# Dressing a Greasy Patch Between Charges: a Nanobody Against Gar1

The target was Gar1, a protein component of the H/ACA RNA-protein complex, from Hadesarchaea archaeon; the chain used may be one domain of it. The binder was a nanobody, a single antibody domain that reaches its target mainly through three loops, CDR1, CDR2 and CDR3. Structures and outcomes alike were computed, not measured, so every contact below belongs to a model. Residues are numbered sequentially along each chain.

Target sequence: MREAARKPGGRMKRVGRLLHRTTRGLVARLEAPQKLGEPLLVRGKGEVGRIFDLFGPVSRPYALIRPRKGLGEEELASLLGKELYVEGGR

Starting binder sequence: QVQLQESGGGLVQAGGSLRLSCAASGNISGINFMGWYRQAPGKERELVAGIVAGVIIEYADSVKGRFTISRDNAKNTVYLQMNSLKPEDTAVYYCAVRKLGGSSYGRGGYYWGQGTQVTVSS

In silico complex, binder last:
Amino acid sequence: MREAARKPGGRMKRVGRLLHRTTRGLVARLEAPQKLGEPLLVRGKGEVGRIFDLFGPVSRPYALIRPRKGLGEEELASLLGKELYVEGGR
Amino acid sequence: QVQLQESGGGLVQAGGSLRLSCAASGNISGINFMGWYRQAPGKERELVAGIVAGVIIEYADSVKGRFTISRDNAKNTVYLQMNSLKPEDTAVYYCAVRKLGGSSYGRGGYYWGQGTQVTVSS
């Protein structure tokens, strides 16, 4: 079955890694500053969620990520440890 | 508002140990960080240890292996066990709490305790 019709397009930049799941969403460690609302992608799965909180060190912040609709429990568990990307360029 | 009550500081010789505690009360919903910062005279306040999003433990490089942060969720209390203390650990230690939707990184958006002095003599 194809993913929800979206593949990462253009240039993708690795920006961090998913660390943990919490009752409030997914937690990641990022390697550079990012913006609230930024879509985050996993290779082969497309967008997995968006940043809704940023905290910790400026150069390597933690992000709390709201998962996109449609991800089930098994999919969420499979995301832990995966590298996170943003779409580059425009 | 969040109220923070700290205890456990003091004077100790190098190589000694202290245990700090910080109890949070009041409007504690939405906390996404609890931990400790410290500030020595003439220096900027720096992170020492924290519990991020209730699950991830972070330490400053200078204290790894010597300090241990832990939490009692039922009491909304965090503890900092400080072992193998060195004179460079001398500082005022501040309990810090950050809630969801706070300001950017760094110190903004935090609730702070009043601080407790830790002095390590050589």
């Amino acid at each position: 079955m194809r993913e929800a019709a979206r593949k990462p397009g253009g240039r993708m930049k690795r920006v961090g890694r998913l660390l943990h799941r919490t009752t409030r969403g997914l937690v990641a460690r990022l390697e550079a500053p990012q913006k609230l609302g930024e879509p985050l992608l996993v290779r082969g799965k497309g967008e997995v969620g968006r940043i809704f909180d940023l905290f910790g060190p400026v150069s390597r912040p933690y992000a709390l990520i709201r998962p996109r609709k449609g991800l089930g429990e098994e999919e969420l568990a499979s995301l832990l440890g995966k590298e996170l990307y943003v779409e580059g360029g425009r | 508002q969040v109220q923070l009550q700290e205890s456990g500081g003091g004077l100790v010789q190098a190589g000694g140990s202290l245990r700090l505690s910080c109890a949070a009360s009041g409007n504690i919903s939405g906390i996404n960080f609890m931990g400790w910062y410290r500030q020595a005279p003439g220096k900027e306040r720096e992170l020492v240890a924290g519990i991020v999003a209730g699950v991830i433990i972070e330490y400053a490089d200078s204290v790894k292996g010597r300090f241990t942060i832990s939490r009692d969720n039922a009491k909304n209390t965090v503890y900092l066990q400080m072992n193998s203390l060195k004179p460079e650990d001398t500082a005022v230690y501040y309990c810090a709490v950050r809630k969801l939707g706070g300001s950017s990184y760094g110190r903004g958006g935090y609730y702070w305790g009043q601080g407790t002095q830790v002095t390590v003599s050589s």

The site posed a mixed chemical problem. Target residues V27, F52, F55, Y62 and L64 offered greasy and aromatic surface, but charged residues sat among them: R24, R29 and R66 were basic, D53 acidic. A binder had to cover the first group without leaving the second poorly matched.

The starting design divided the work among its loops. In CDR1, N32 hydrogen-bonded to target D53 and packed on F55. In CDR2, V52 lay against F55 and Y62, I56 against L19, H20 and V27, and E58 formed a salt bridge with R29 and a hydrogen bond to Y62. In CDR3, R98 paired with D53, and L100 rested on R24 and D53. This design was the first current lead.

## V52I, E58D and G101P

The mutant carrying V52I, E58D and G101P was predicted to diminish binding, so the start remained the current lead. V52 had packed on target F55 and Y62, and E58 had bridged to R29; G101, in CDR3, had no steady contact. The mutant's modelled placement was too uncertain to read new contacts. Proline stiffens a loop, which may have hurt CDR3, but the three edits cannot be separated.

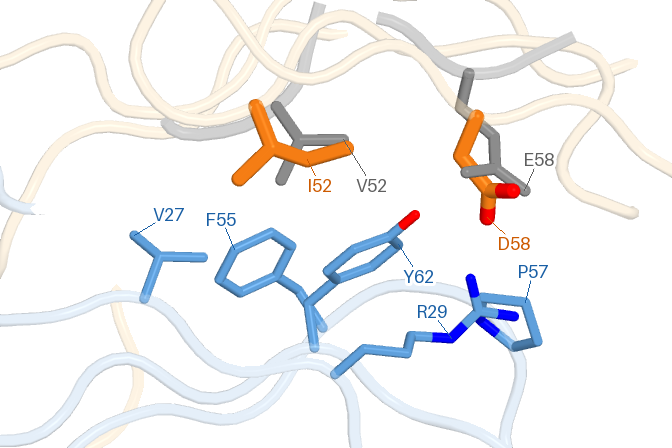
Close-up of V52I and E58D near target V27, R29, F55, P57 and Y62, with old side chains gray, new ones orange and the target blue. Dashes in these pictures mark polar contacts in a single prediction; the discussion ignores those that don't recur across predictions.

## I56S, S103T and Y105F

With I56S in CDR2 and S103T and Y105F in CDR3, the next mutant was computed to be unfavorable, and the lead did not change. Only I56 had held a steady contact, packing on target L19, H20 and V27. Serine is smaller and polar, so lost greasy cover there is a plausible reason. The model gave no dependable view of the replacements.

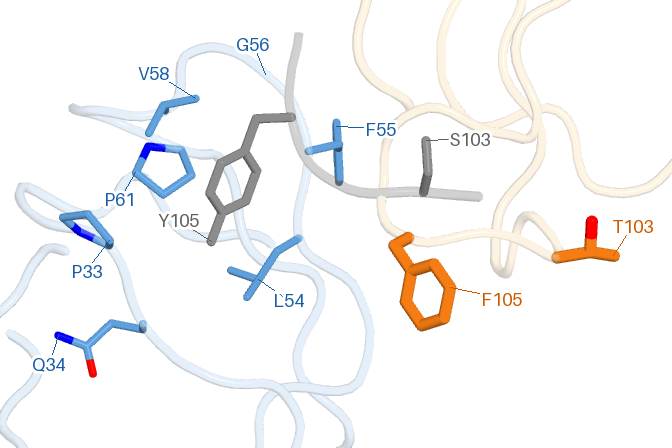
Close-up of S103T and Y105F, laid onto the earlier design's pose, near target residues including L54, F55 and P61.

## N32F, A53L and R98K

N32F, A53L and R98K together were predicted to diminish binding, and none was kept. The edits touched both binder residues that held target D53: N32 by a hydrogen bond, R98 by a salt bridge. R98 also hydrogen-bonded to the backbone of L54, while A53 only grazed T22 and V27. Lysine keeps the positive charge, so charge alone does not account for the result, and without a trustworthy pose the cause stayed open.

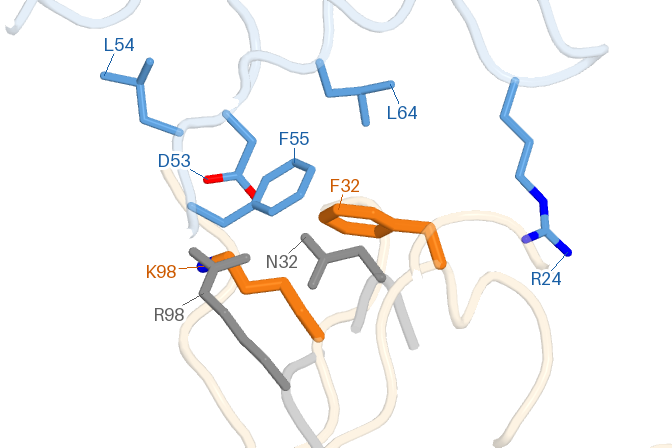
Close-up of N32F and R98K near target R24, D53, L54, F55 and L64.

## I31Y, G106K and Y110A

The mutant with I31Y in CDR1 and G106K and Y110A in CDR3 was computed to be unfavorable; the start stayed in the lead. The original contacts were slim: I31 brushed target R24, Y110 brushed G56, and G106 touched nothing steadily. They do not explain the drop, and the mutant's own interface could not be modelled with confidence.

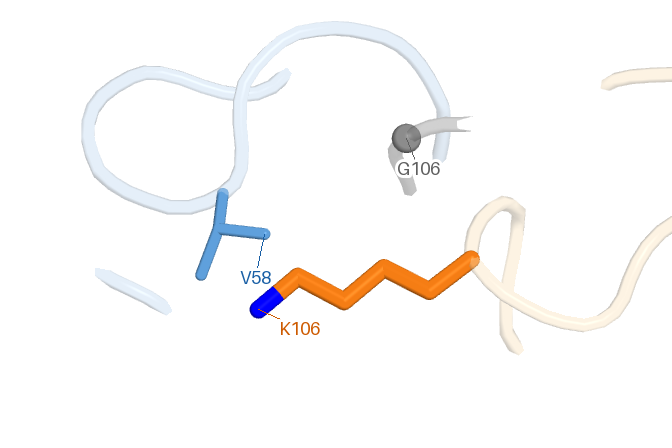
Close-up of G106K, laid onto the earlier design's pose, near target V58.

## A53L and L100R

A53L, now paired with L100R, was predicted to diminish binding, and the lead was unchanged. A53 had made only light contact with target T22 and V27, whereas L100 had packed on R24 and D53. Arginine would bring a positive charge near R24, a possible source of repulsion, though D53 close by might have offset it. No reliable pose was available to settle the matter.

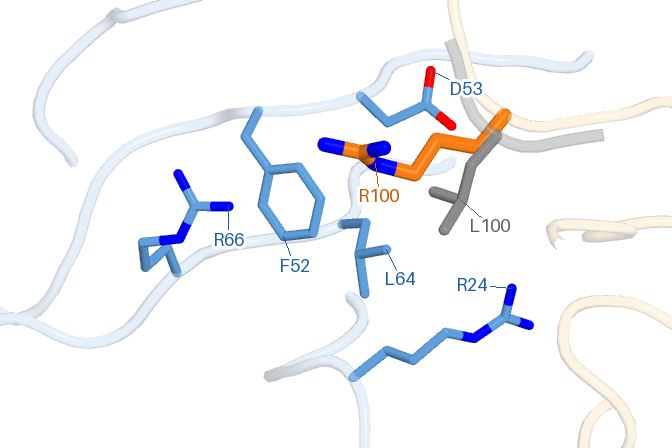
Close-up of L100R near target R24, F52, D53, L64 and R66.

## G30R, V52R and R98K

G30R, V52R and R98K made a mutant computed to be unfavorable, so nothing was carried forward. V52 had packed on target F55 and Y62, and R98 had paired with D53; G30 had only skimmed R24. Putting a charged side chain where valine met two aromatic rings probably cost greasy contact. That remains an inference, since the edits came together and the new placement was unclear.

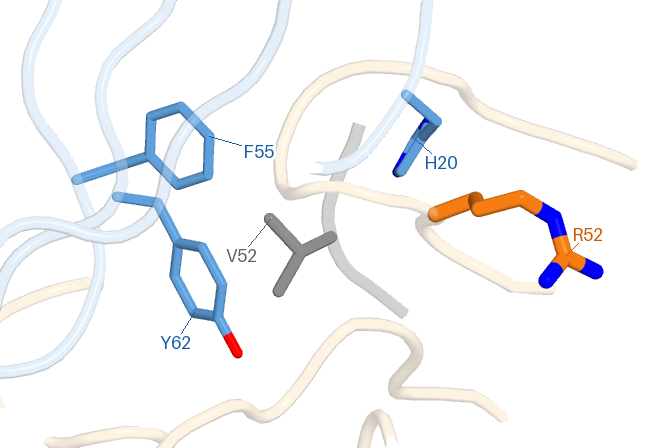
Close-up of V52R near target H20, F55 and Y62.

## R98G, G106S and Y110S

R98G, G106S and Y110S, all in CDR3, were together predicted to diminish binding, and the start remained the current lead. Glycine has no side chain with which to replace R98's salt bridge to target D53 or its packing on F55, a likely part of the loss. Y110 had lightly touched G56, and G106 had no steady partner. The modelled complex was again too vague to compare contact by contact.

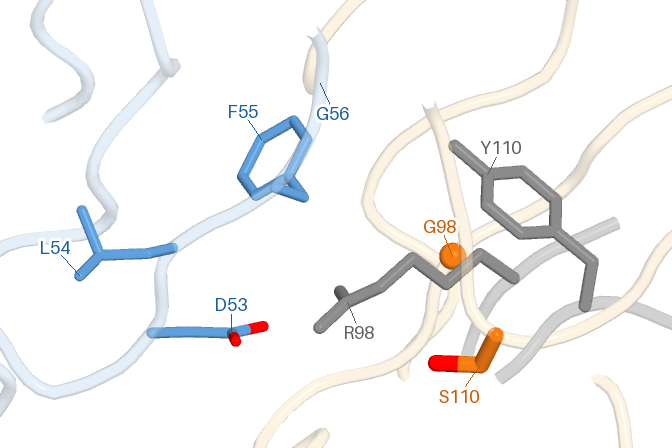
Close-up of R98G and Y110S near target D53, L54, F55 and G56.

## V52I, I56Y and R98L

The mutant combining V52I, I56Y and R98L was computed to be unfavorable, leaving the lead as it was. Leucine at 98 could still offer greasy surface to target F55 but could not pair with D53, which may have mattered. I56, which had packed on L19, H20 and V27, was also replaced by a much bulkier residue. With no firm pose, neither edit can be singled out, and V52I cannot be judged from this company.

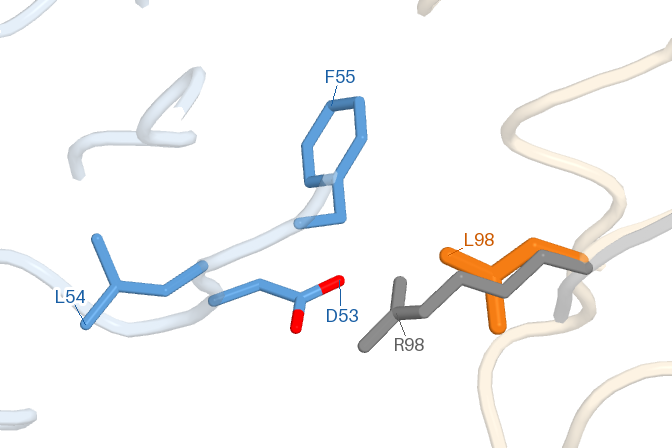
Close-up of R98L, laid onto the earlier design's pose, near target D53, L54 and F55.

## E58F, R98A and Y105L

E58F, R98A and Y105L were together predicted to diminish binding, so the start was kept. Two edits removed charge: E58 had bridged to target R29, and R98 to D53. Losing both salt bridges is a reasonable explanation, though not a proven one, because the model did not settle on a clear pose. Y105 had no steady contact to lose.

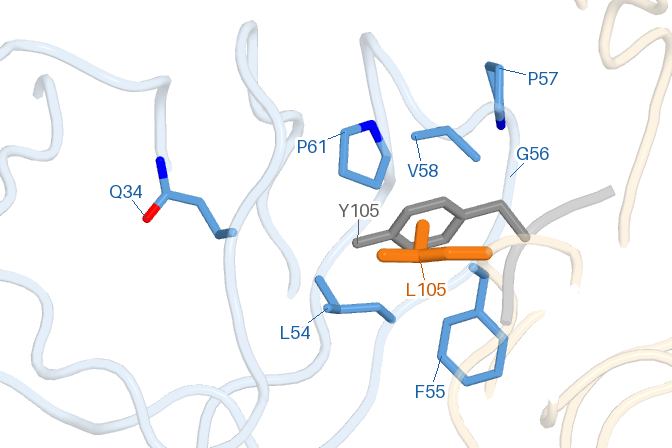
Close-up of Y105L near target residues including Q34, F55, P57 and P61.

## R98W and G101M

R98W with G101M was predicted to boost binding, and both edits were carried into a new current lead. The salt bridge from R98 to target D53 was gone; in its place W98 packed on D53, F55 and L64. M101 only grazed R24. The broad aromatic side chain may have repaid the lost charge pairing, but G101M was never tested apart from it.

The pose also shifted. N32 gave up its hydrogen bond to D53 and its packing on F55, and packed on T22 instead. V52 exchanged F55 for V27, and L47, in the framework, gained P57.

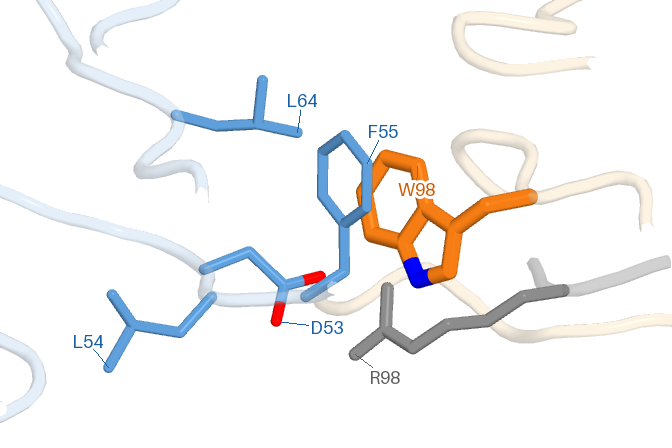
Close-up of R98W near target D53, L54, F55 and L64.

## N32F, V52I and S103Y

On that lead, the mutant with N32F, V52I and S103Y was predicted to boost binding by a large margin, and it became the current lead. N32 had packed on target T22 and hydrogen-bonded to T23; F32 spread over T22, R24, V27, F55 and L64. I52 kept V52's contacts with V27 and Y62 and added F55. S103 had only skimmed R24, while Y103 formed a hydrogen bond to R66 through its backbone.

Nearby, I56 packed on V27, and Y105 left R24 for G37 and I51. Backbone contact from S104 to R24 and packing of R107 on L36 were lost. Larger greasy cover in CDR1 and CDR2 probably helped, but the gain belongs to the three edits jointly. N32F and V52I had both appeared in weaker mutants before, with different partners and with no tryptophan at 98.

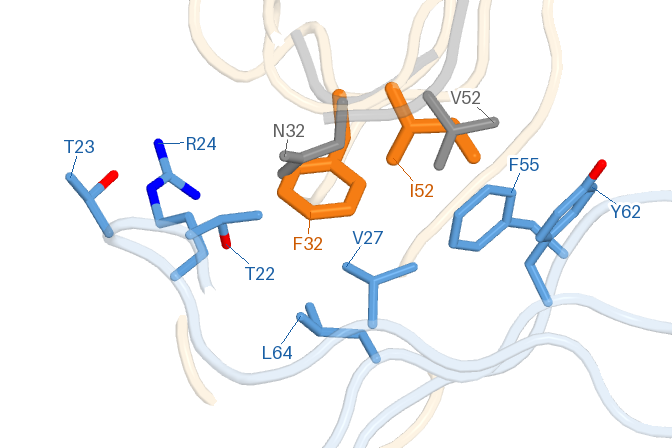
Close-up of N32F and V52I near target T22, T23, R24, V27, F55, Y62 and L64.

## I52V, W98R and R107Y

I52V, W98R and R107Y were together predicted to diminish binding severely, so the lead held. Two of these edits restored starting residues. I52 had packed on target V27, F55 and Y62, and W98 on D53 and F55; giving up greasy and aromatic surface may explain the fall. R107 had hydrogen-bonded to D53 through its backbone, so its side chain's role was unclear. The mutant yielded no dependable pose.

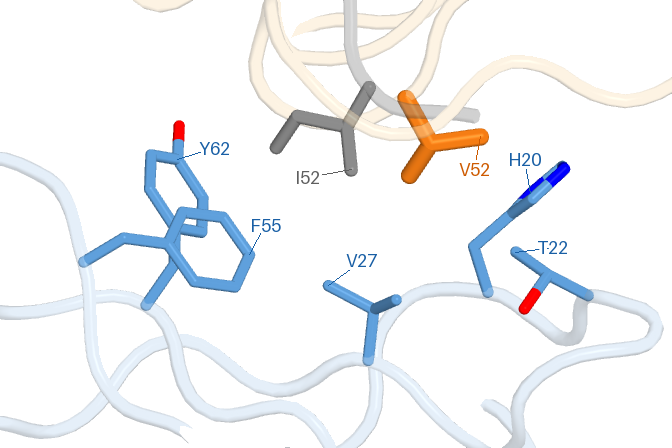
Close-up of I52V near target H20, T22, V27, F55 and Y62.

## F33T and L100H

The mutant with F33T and L100H was computed to be strongly unfavorable, and neither edit was kept. F33, in CDR1, had packed on target F55, and L100 on R24, F52 and L64. Both edits put a more polar residue where a greasy one had sat, the likeliest reason for the drop. The shares of the two could not be told apart, nor could new contacts be read.

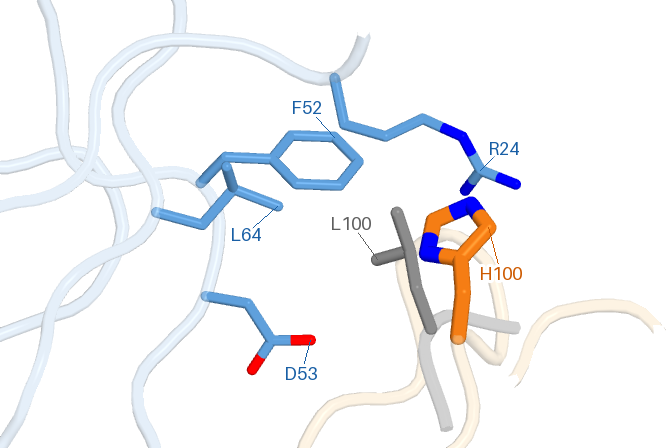
Close-up of L100H, laid onto the earlier design's pose, near target R24, F52, D53 and L64.

## E58D, R107H and Y110R

E58D, R107H and Y110R were together predicted to diminish binding, leaving the lead in place. This time the pose could be read. D58 kept the salt bridge to target R29 and the hydrogen bond to Y62, and also packed on L19 and R29. R110 kept the hydrogen bond to the backbone of G56 but lost Y110's packing on F55, and H107 lost the backbone hydrogen bond to D53.

The binder shifted as well: A53 lost T22 and I56 lost V27, while F33 gained Y62. The losses away from position 58 offer a likelier explanation than the shorter acid, though E58D was not tested alone.

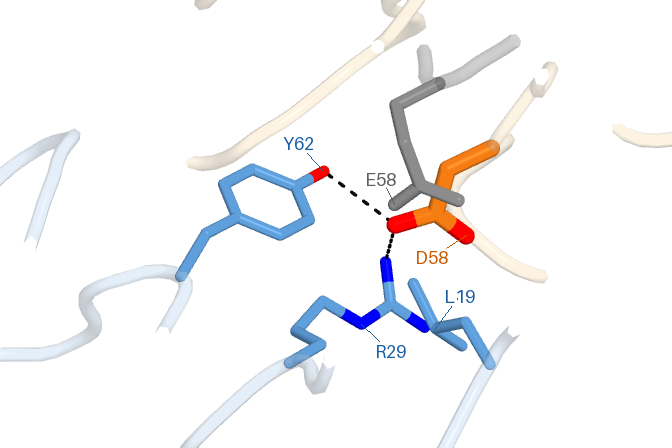
Close-up of E58D near target L19, R29 and Y62.

## F32M, Y103L and Y110D

F32M, Y103L and Y110D made a mutant predicted to diminish binding severely, and the lead stood. F32 had covered target T22, R24, V27, F55 and L64; M32 kept only F55. L103 packed on F52 but lost the backbone hydrogen bond to R66. D110 lost both the packing on F55 and the hydrogen bond to the backbone of G56.

The pose moved, and I52 lost V27. Shrunken greasy and aromatic cover fits the result, though three edits share it.

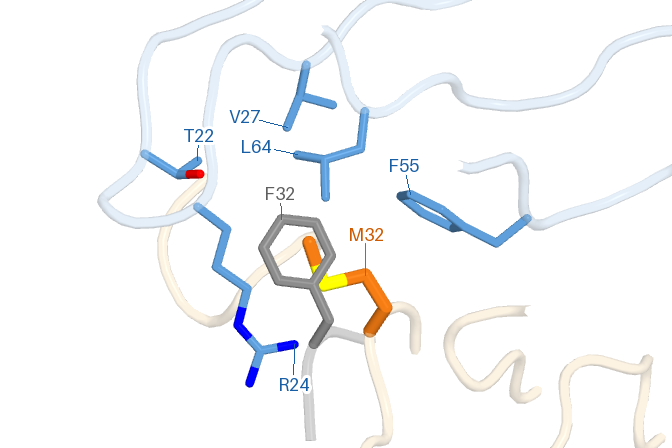
Close-up of F32M near target T22, R24, V27, F55 and L64.

## L100K and Y105I

L100K with Y105I was computed to be strongly unfavorable, and the lead was retained. L100 had packed on target R24, F52 and L64, and Y105 on G37, I51 and F52. Lysine set a positive charge near R24 in place of a greasy side chain, a plausible cause. Isoleucine also removed an aromatic ring, and with no trustworthy pose the two effects stayed entangled.

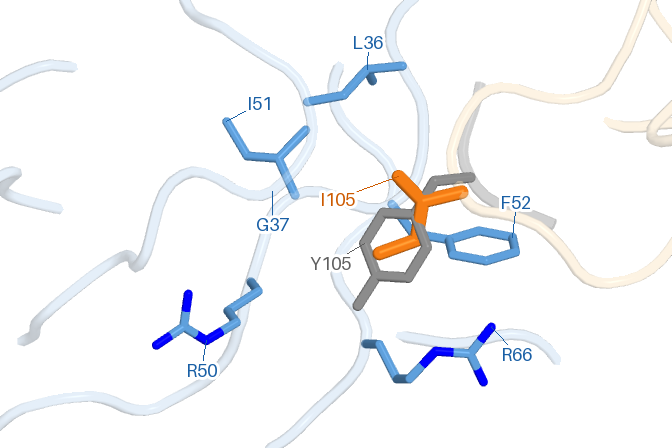
Close-up of Y105I near target L36, G37, R50, I51, F52 and R66.

## The best design

The overall best was the mutant that added N32F, V52I and S103Y to R98W and G101M. It was predicted to bind far better than the start.

Final binder sequence: QVQLQESGGGLVQAGGSLRLSCAASGNISGIFFMGWYRQAPGKERELVAGIIAGVIIEYADSVKGRFTISRDNAKNTVYLQMNSLKPEDTAVYYCAVWKLMGYSYGRGGYYWGQGTQVTVSS

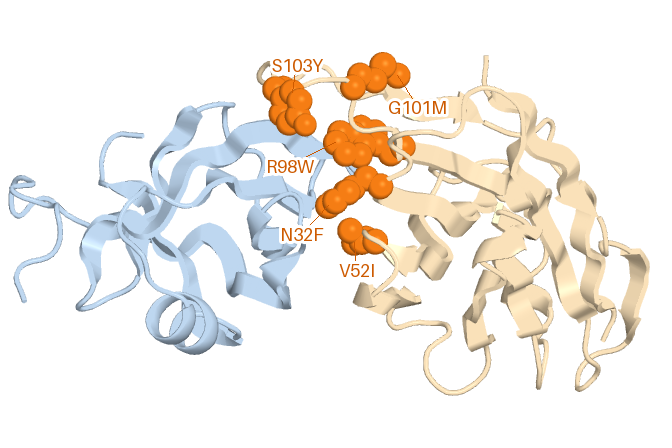
The whole final complex, with the target pale blue, the binder pale orange and the side chains that differ from the start shown as orange spheres.

## What this target wants from a binder

The predictions favor a broad greasy and aromatic surface centered on target F55. In the final model, binder residues F32, F33, I52, W98 and Y110 all packed on it. At 32, phenylalanine covered the most target surface, but it did well only in a mutant built on W98, so its value may depend on that setting. At 52, isoleucine appeared in the best design and also in two weaker mutants; a greasy side chain looks suitable there, and arginine looks risky.

At 98, the predictions favor tryptophan. Lysine, glycine, leucine and alanine all appeared in weaker mutants, and so did a return to arginine, though always beside other edits. At 100, leucine is best kept: arginine, histidine and lysine each came with a predicted loss. I56 also merits keeping, since neither serine nor tyrosine accompanied a gain.

Charge and polarity still have a place at the edges. An acid at 58 suits target R29; glutamate is the safer choice, although aspartate kept the same pairing. Tyrosine is favored at 110, where it joined packing on F55 to a hydrogen bond with the backbone of G56, and none of its four replacements appeared in a better mutant. Y105 likewise seems worth keeping for its packing on G37, I51 and F52.

What to avoid, then, is polar or charged substitution in the greasy center, and loss of aromatic surface around F55. Most edits were tested in groups, so these are leanings to test one position at a time, and whether any of these designs truly binds remains unknown.